User: The target is an SgcJ/EcaC family oxidoreductase from Phenylobacterium sp.: MTQDIVRAVHAQWAAAFAKSDIEALVALHSTHALFLGSTPALRQGPDGVRAYFKALPPLDRPQAAFSEIVATPLGEDVINLAGIVTFTVGDHPPGRRRLSQVLVREDGVWRIAAHHVSPEN

The starting binder is a nanobody, numbered sequentially: QVQLVESGGRLVQTGGSLRLSCAASGDLFNIVNIGWFRQAPGKEREFVAAIRWRGGKTYYADSVAGRFTISRDNAKNTVALQMNSLKPEDTAIYYCAAQDRNKPFYKYSYWGQGTQVTVSS

Advisor: All structures and binding effects here are computed predictions, not experimental findings.

User: The first variant is F105->P in the binder's CDR3, where the phenylalanine packs against target L59, F87, V89 and H92. Does it bind less or more avidly?

Advisor: About equally, by prediction, so the start remains the working design. Proline keeps only V89 and H92, suggesting that a large ring is dispensable here.

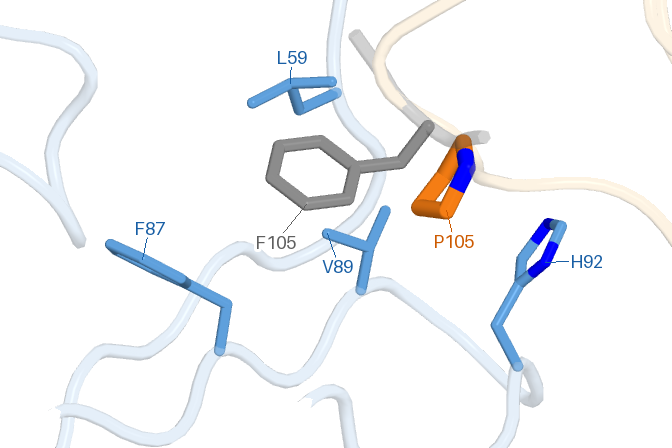
F105->P near target L59, F87, V89 and H92, with old side chains gray, new ones orange and target residues blue. Only one of the repeated predictions is pictured each time, with dashes for its possible hydrogen bonds; the text goes by what most predictions agree on, which may be fewer bonds.

User: Now pair F105->P with Y106->W, whose tyrosine lies against target S38 and T39. Does binding drop?

Advisor: No, predicted binding climbs, and both edits enter the working design. Tryptophan meets target S38 and R97. Since proline alone changes little, the broader ring probably supplies the gain, at least beside P105.

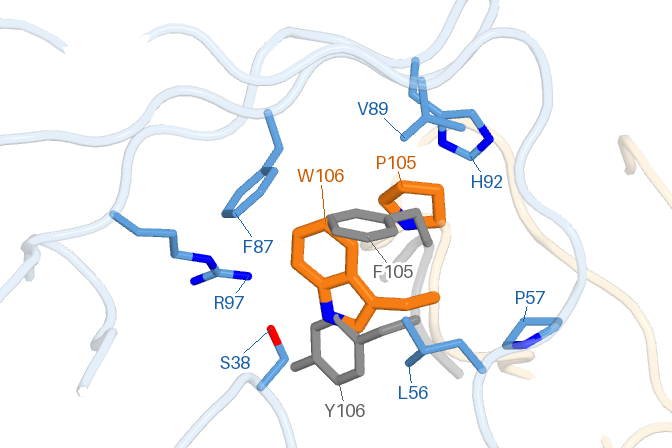
F105->P and Y106->W near target S38, V89, H92 and R97.

User: In CDR3, D100 grazes target H92 and Y108 rests on target P57. After D100->N and Y108->F, does the binder attach better?

Advisor: No, less well in the model, so neither is kept. Both contacts persist, leaving the decline unexplained.

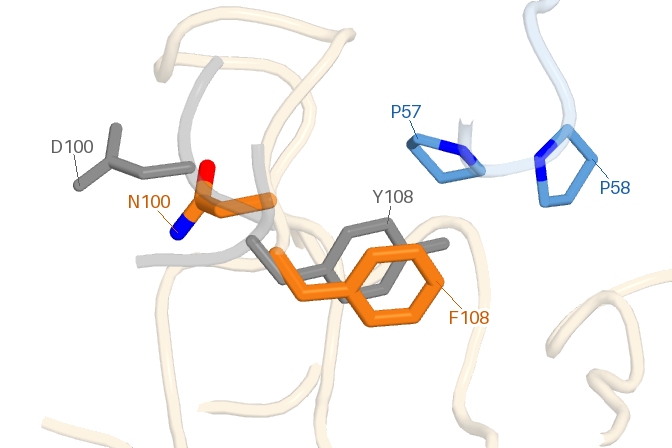
D100->N and Y108->F near target P57 and P58.

User: CDR2's R52 forms salt bridges with target D60 and D91, though near the positive R61, and W106 touches target S38 and R97. Are R52->N and W106->L expected to increase affinity?

Advisor: No, a large decrease is expected, with no reliable binding position. Losing either the positive charge or the broad ring could be responsible.

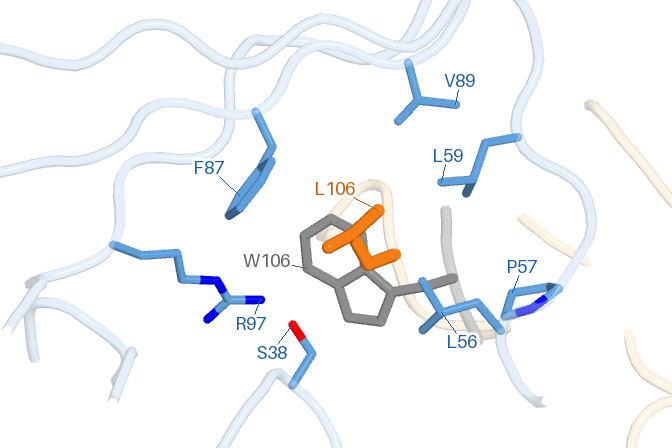
W106->L near target S38, L59 and R97.

User: Binder P104 has no lasting contact, while P105 touches target V89 and H92. With P104->D and P105->V, is binding less or more avid?

Advisor: Less avid, as modelled. Valine keeps those partners and aspartate finds none, but W106 trades target R97 for F17 and L59. Removing both prolines may loosen the loop.

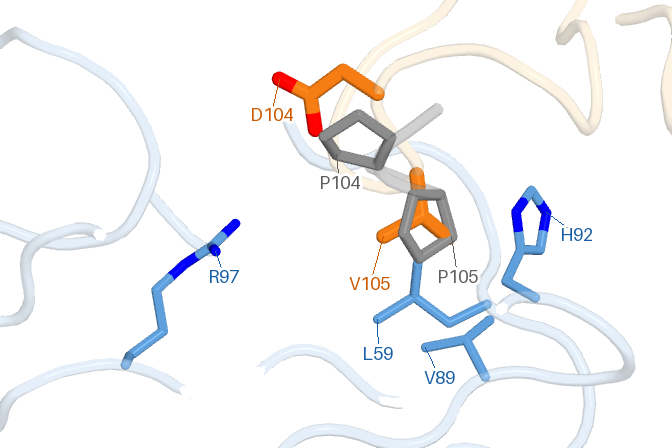
P104->D and P105->V near target V89, H92 and R97.

User: Take W106->F alone, replacing the ring against target S38 and R97. Does binding drop?

Advisor: Yes, predicted binding drops, and the docking becomes uncertain. Aromatic character alone seems insufficient; tryptophan's size or ring NH may matter.

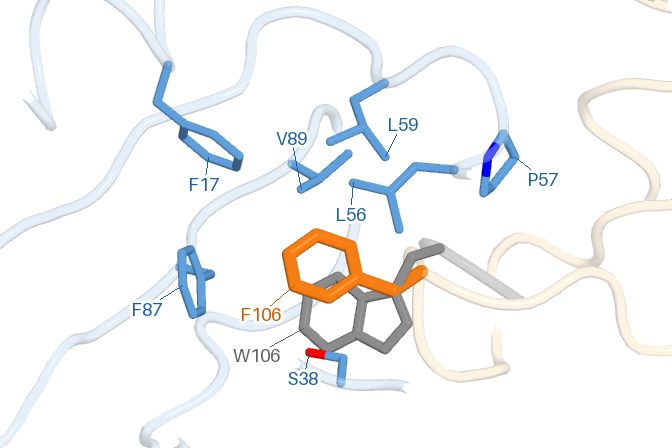
W106->F near target F17, S38 and L59.

User: Neither F29 in CDR1 nor S109 in CDR3 steadily touches the target. After F29->S and S109->P, does the binder attach better?

Advisor: Yes, better in the model, and both join the working design. Neither new residue makes steady contact, but the binder's D100 gains a backbone hydrogen bond to target H92. The effect may come through loop shape, and neither edit can be credited alone.

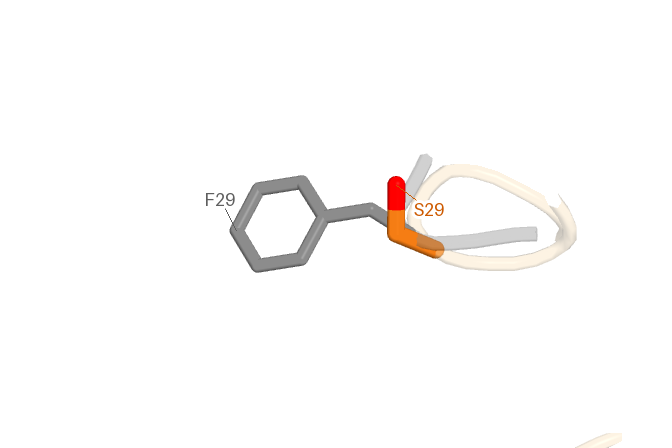
F29->S, with no target residue close enough to draw.

User: CDR2's Y59 sits against target P58, and P105 against target V89 and H92. Are Y59->K and P105->A expected to increase affinity?

Advisor: No, a steep decrease is expected, and the binder has no convincing placement. Aromatic rings pack well on proline, which lysine may fail to imitate, while alanine offers less surface and rigidity. Either could hurt.

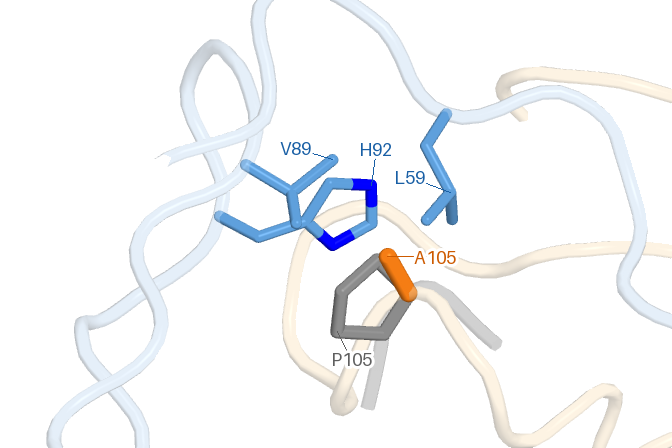
P105->A near target L59, V89 and H92.

User: CDR1's N33 only brushes target P58. Does the N33->D variant bind less or more avidly?

Advisor: Far less avidly, by prediction. Aspartate makes no steady contact, binder F37 loses target P57, and the D100 hydrogen bond disappears. A negative charge may be poorly accommodated beside this nonpolar stretch.

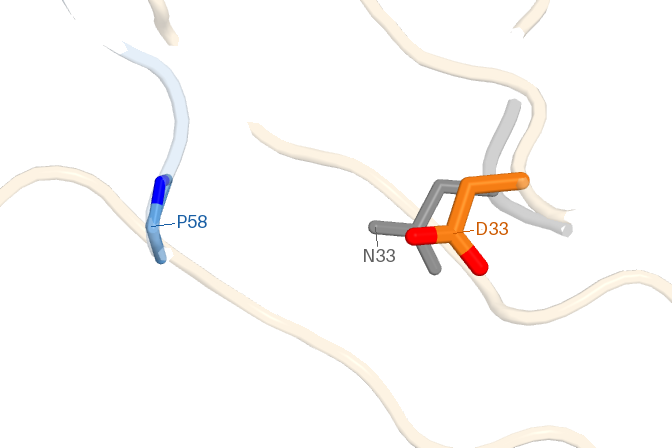
N33->D near target P58.

User: Consider V32->F with N33->M in CDR1, where the old residues lightly touch target H92 and P58, respectively. Does binding drop?

Advisor: Yes, predicted binding drops sharply. Phenylalanine packs against H92 and methionine still skims P58, but the D100 hydrogen bond is lost. The added bulk may disturb neighbouring CDR3.

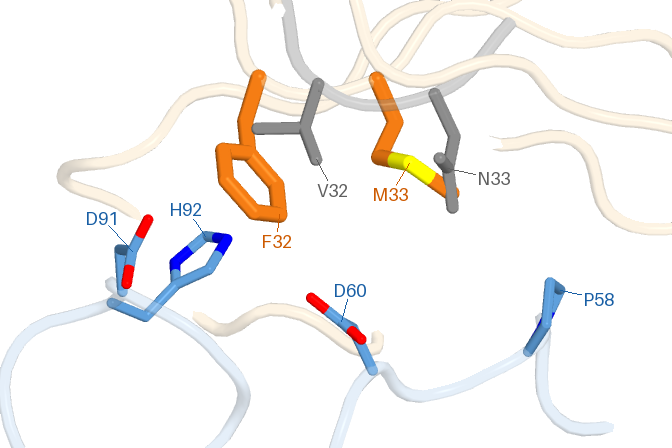
V32->F and N33->M near target P58 and H92.

User: Y108->S replaces the CDR3 ring resting on target P57. Does the binder attach better?

Advisor: Yes, much better in the model, and S108 enters the working design. Serine hardly reaches P57, and binder F47's contact with P57 and the D100 hydrogen bond are lost. However, framework F37 now meets target L56, E46 lies against target K54, and F47 forms a backbone-to-backbone hydrogen bond with K54. Removing the ring plausibly lets the framework settle closer.

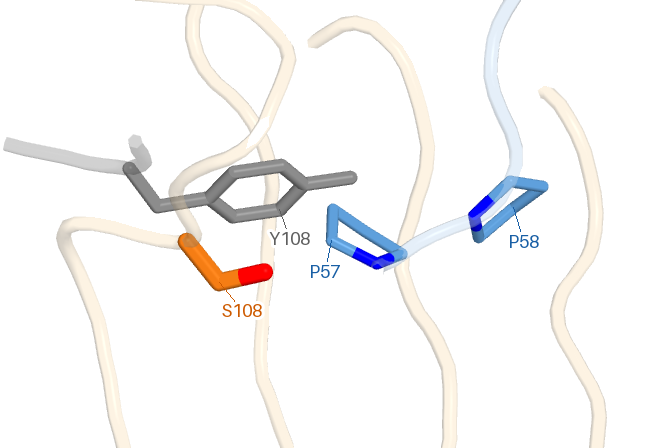
Y108->S near target P57 and P58.

User: Binder K107 and S108 both graze target P57. Are K107->A and S108->M expected to increase affinity?

Advisor: No, little change is expected, so the working design stays. Alanine makes no steady contact, while methionine packs against P57. Position 108 apparently need not be tiny, and a flexible chain may fit where tyrosine fits poorly.

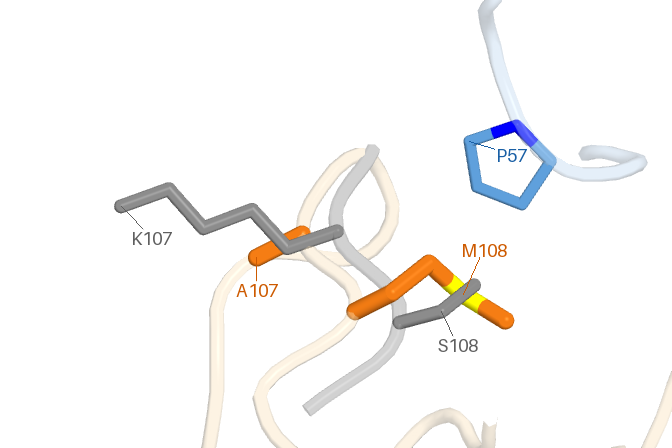
K107->A and S108->M near target P57.

User: CDR3's Q99 lies against target P57 and hydrogen-bonds to the backbone of P58, while W106 touches target S38. With Q99->V and W106->I, is binding less or more avid?

Advisor: Much less avid, as modelled, with no dependable arrangement of the complex. Valine's side chain cannot hydrogen-bond and isoleucine lacks a flat ring, so both are plausible causes.

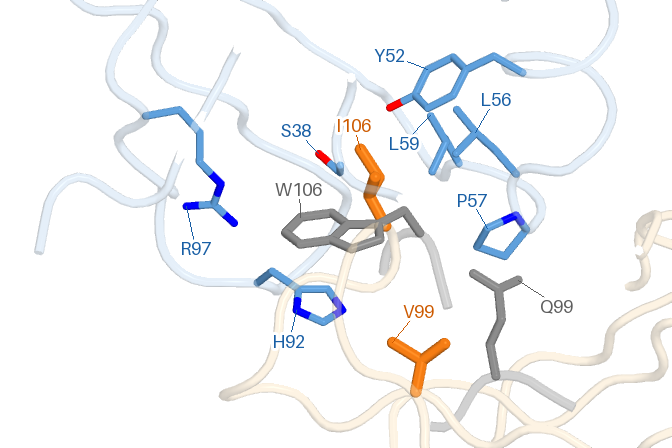
Q99->V and W106->I near target S38, P57 and L59.

User: N33->H and Y59->R replace binder residues that respectively brush and press against target P58. Does binding drop?

Advisor: Yes, predicted binding drops steeply, and the binder's position is unresolved. Histidine may crowd the site, or arginine may cover the proline poorly.

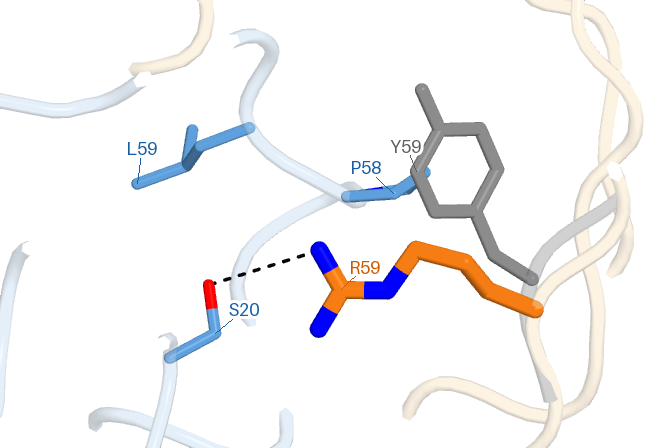
Y59->R near target S20, P58 and L59.

User: CDR3's R101 just reaches target H92, and W106 contacts target S38. After R101->M and W106->Y, does the binder attach better?

Advisor: No, far less well in the model, which finds no trustworthy fit. Reverting to tyrosine probably surrenders tryptophan's advantage, but the starting design docks with tyrosine, so losing arginine may also matter.

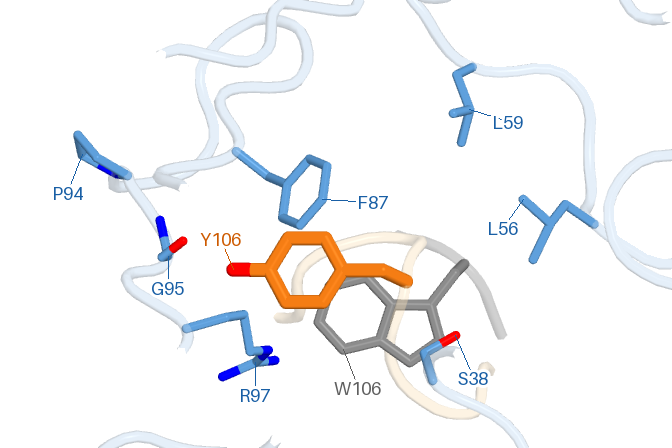
W106->Y near target S38, L59 and R97.

User: Binder D100 now lacks steady contact, and P105 still meets target V89 and H92. Are D100->T and P105->E expected to increase affinity?

Advisor: No, a large decrease is expected, without a well-defined docking. Glutamate would put charge beside the nonpolar V89, and D100 may support the loop's shape.

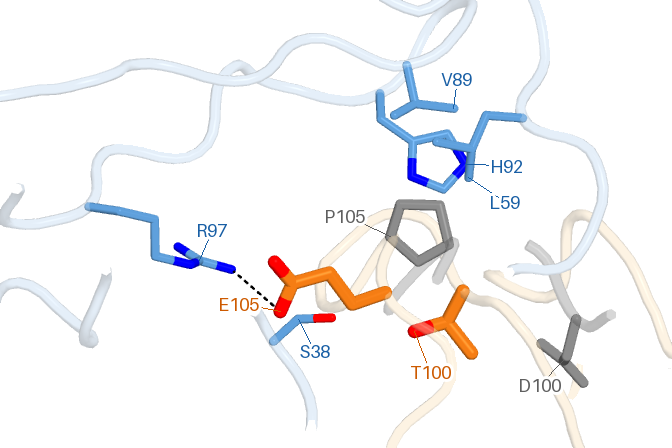
D100->T and P105->E near target V89, H92 and R97.

User: Q99->Y and W106->E replace the binder residues contacting target P57 and P58, and target S38, respectively. Is binding less or more avid?

Advisor: Far less avid, by prediction, with no credible placement. Tyrosine may be too bulky to reproduce glutamine's hydrogen bond, and glutamate trades a broad ring for a charge.

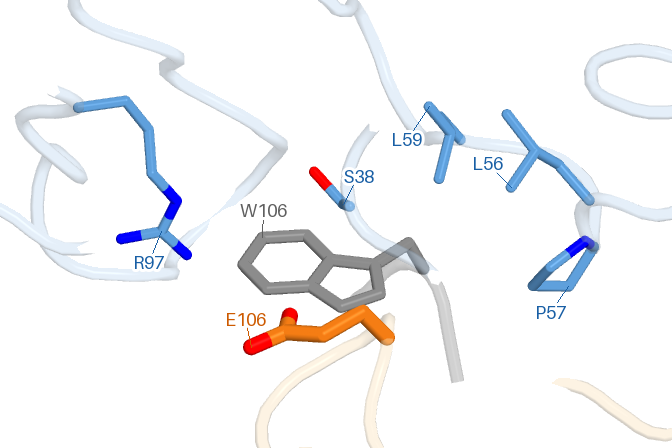
W106->E near target S38, L59 and R97, with the variant laid onto the earlier design's pose.

User: Which design comes out best overall?

Advisor: The one carrying F29->S, F105->P, Y106->W, Y108->S and S109->P. It is predicted to bind far better than the start, with a confidently modelled interface.

Its sequence is: QVQLVESGGRLVQTGGSLRLSCAASGDLSNIVNIGWFRQAPGKEREFVAAIRWRGGKTYYADSVAGRFTISRDNAKNTVALQMNSLKPEDTAIYYCAAQDRNKPPWKSPYWGQGTQVTVSS

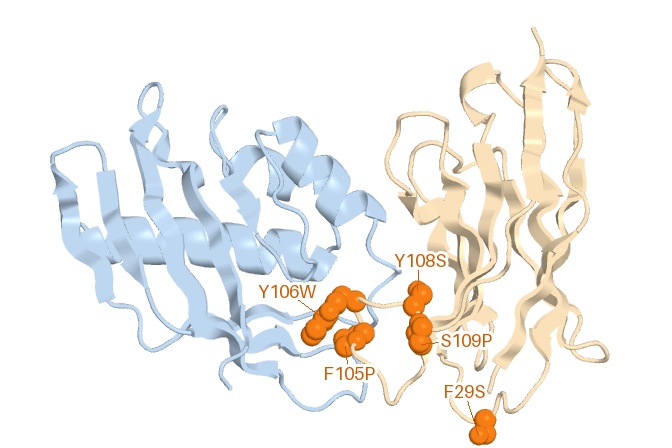
The final complex, with the target pale blue, the binder pale orange and side chains that differ from the start as orange spheres.

User: What does this target want from a binder?

Advisor: The predictions favor covering the target's L56, P57 and P58 loop with nonpolar and aromatic side chains, here binder F37, F47, A50 and Y59, while Q99 hydrogen-bonds to its backbone. Around that patch, binder R52 pairs with target D60, binder E44 with target R43, and the F47 backbone with target K54. Several of these roles rest on modelled contacts or paired edits rather than isolated changes.

In CDR3, they favor tryptophan at 106 against target S38, proline or phenylalanine at 105 against target V89 and H92, and serine, or possibly methionine, at 108. S29 and P109 help as a pair without steady contact.

They argue against tyrosine at 108, smaller replacements for W106 and aspartate at 33. Less certainly, they discourage extra bulk at 32 and 33, positive charge at 59, negative charge at 105, and replacing R52, Q99 or D100.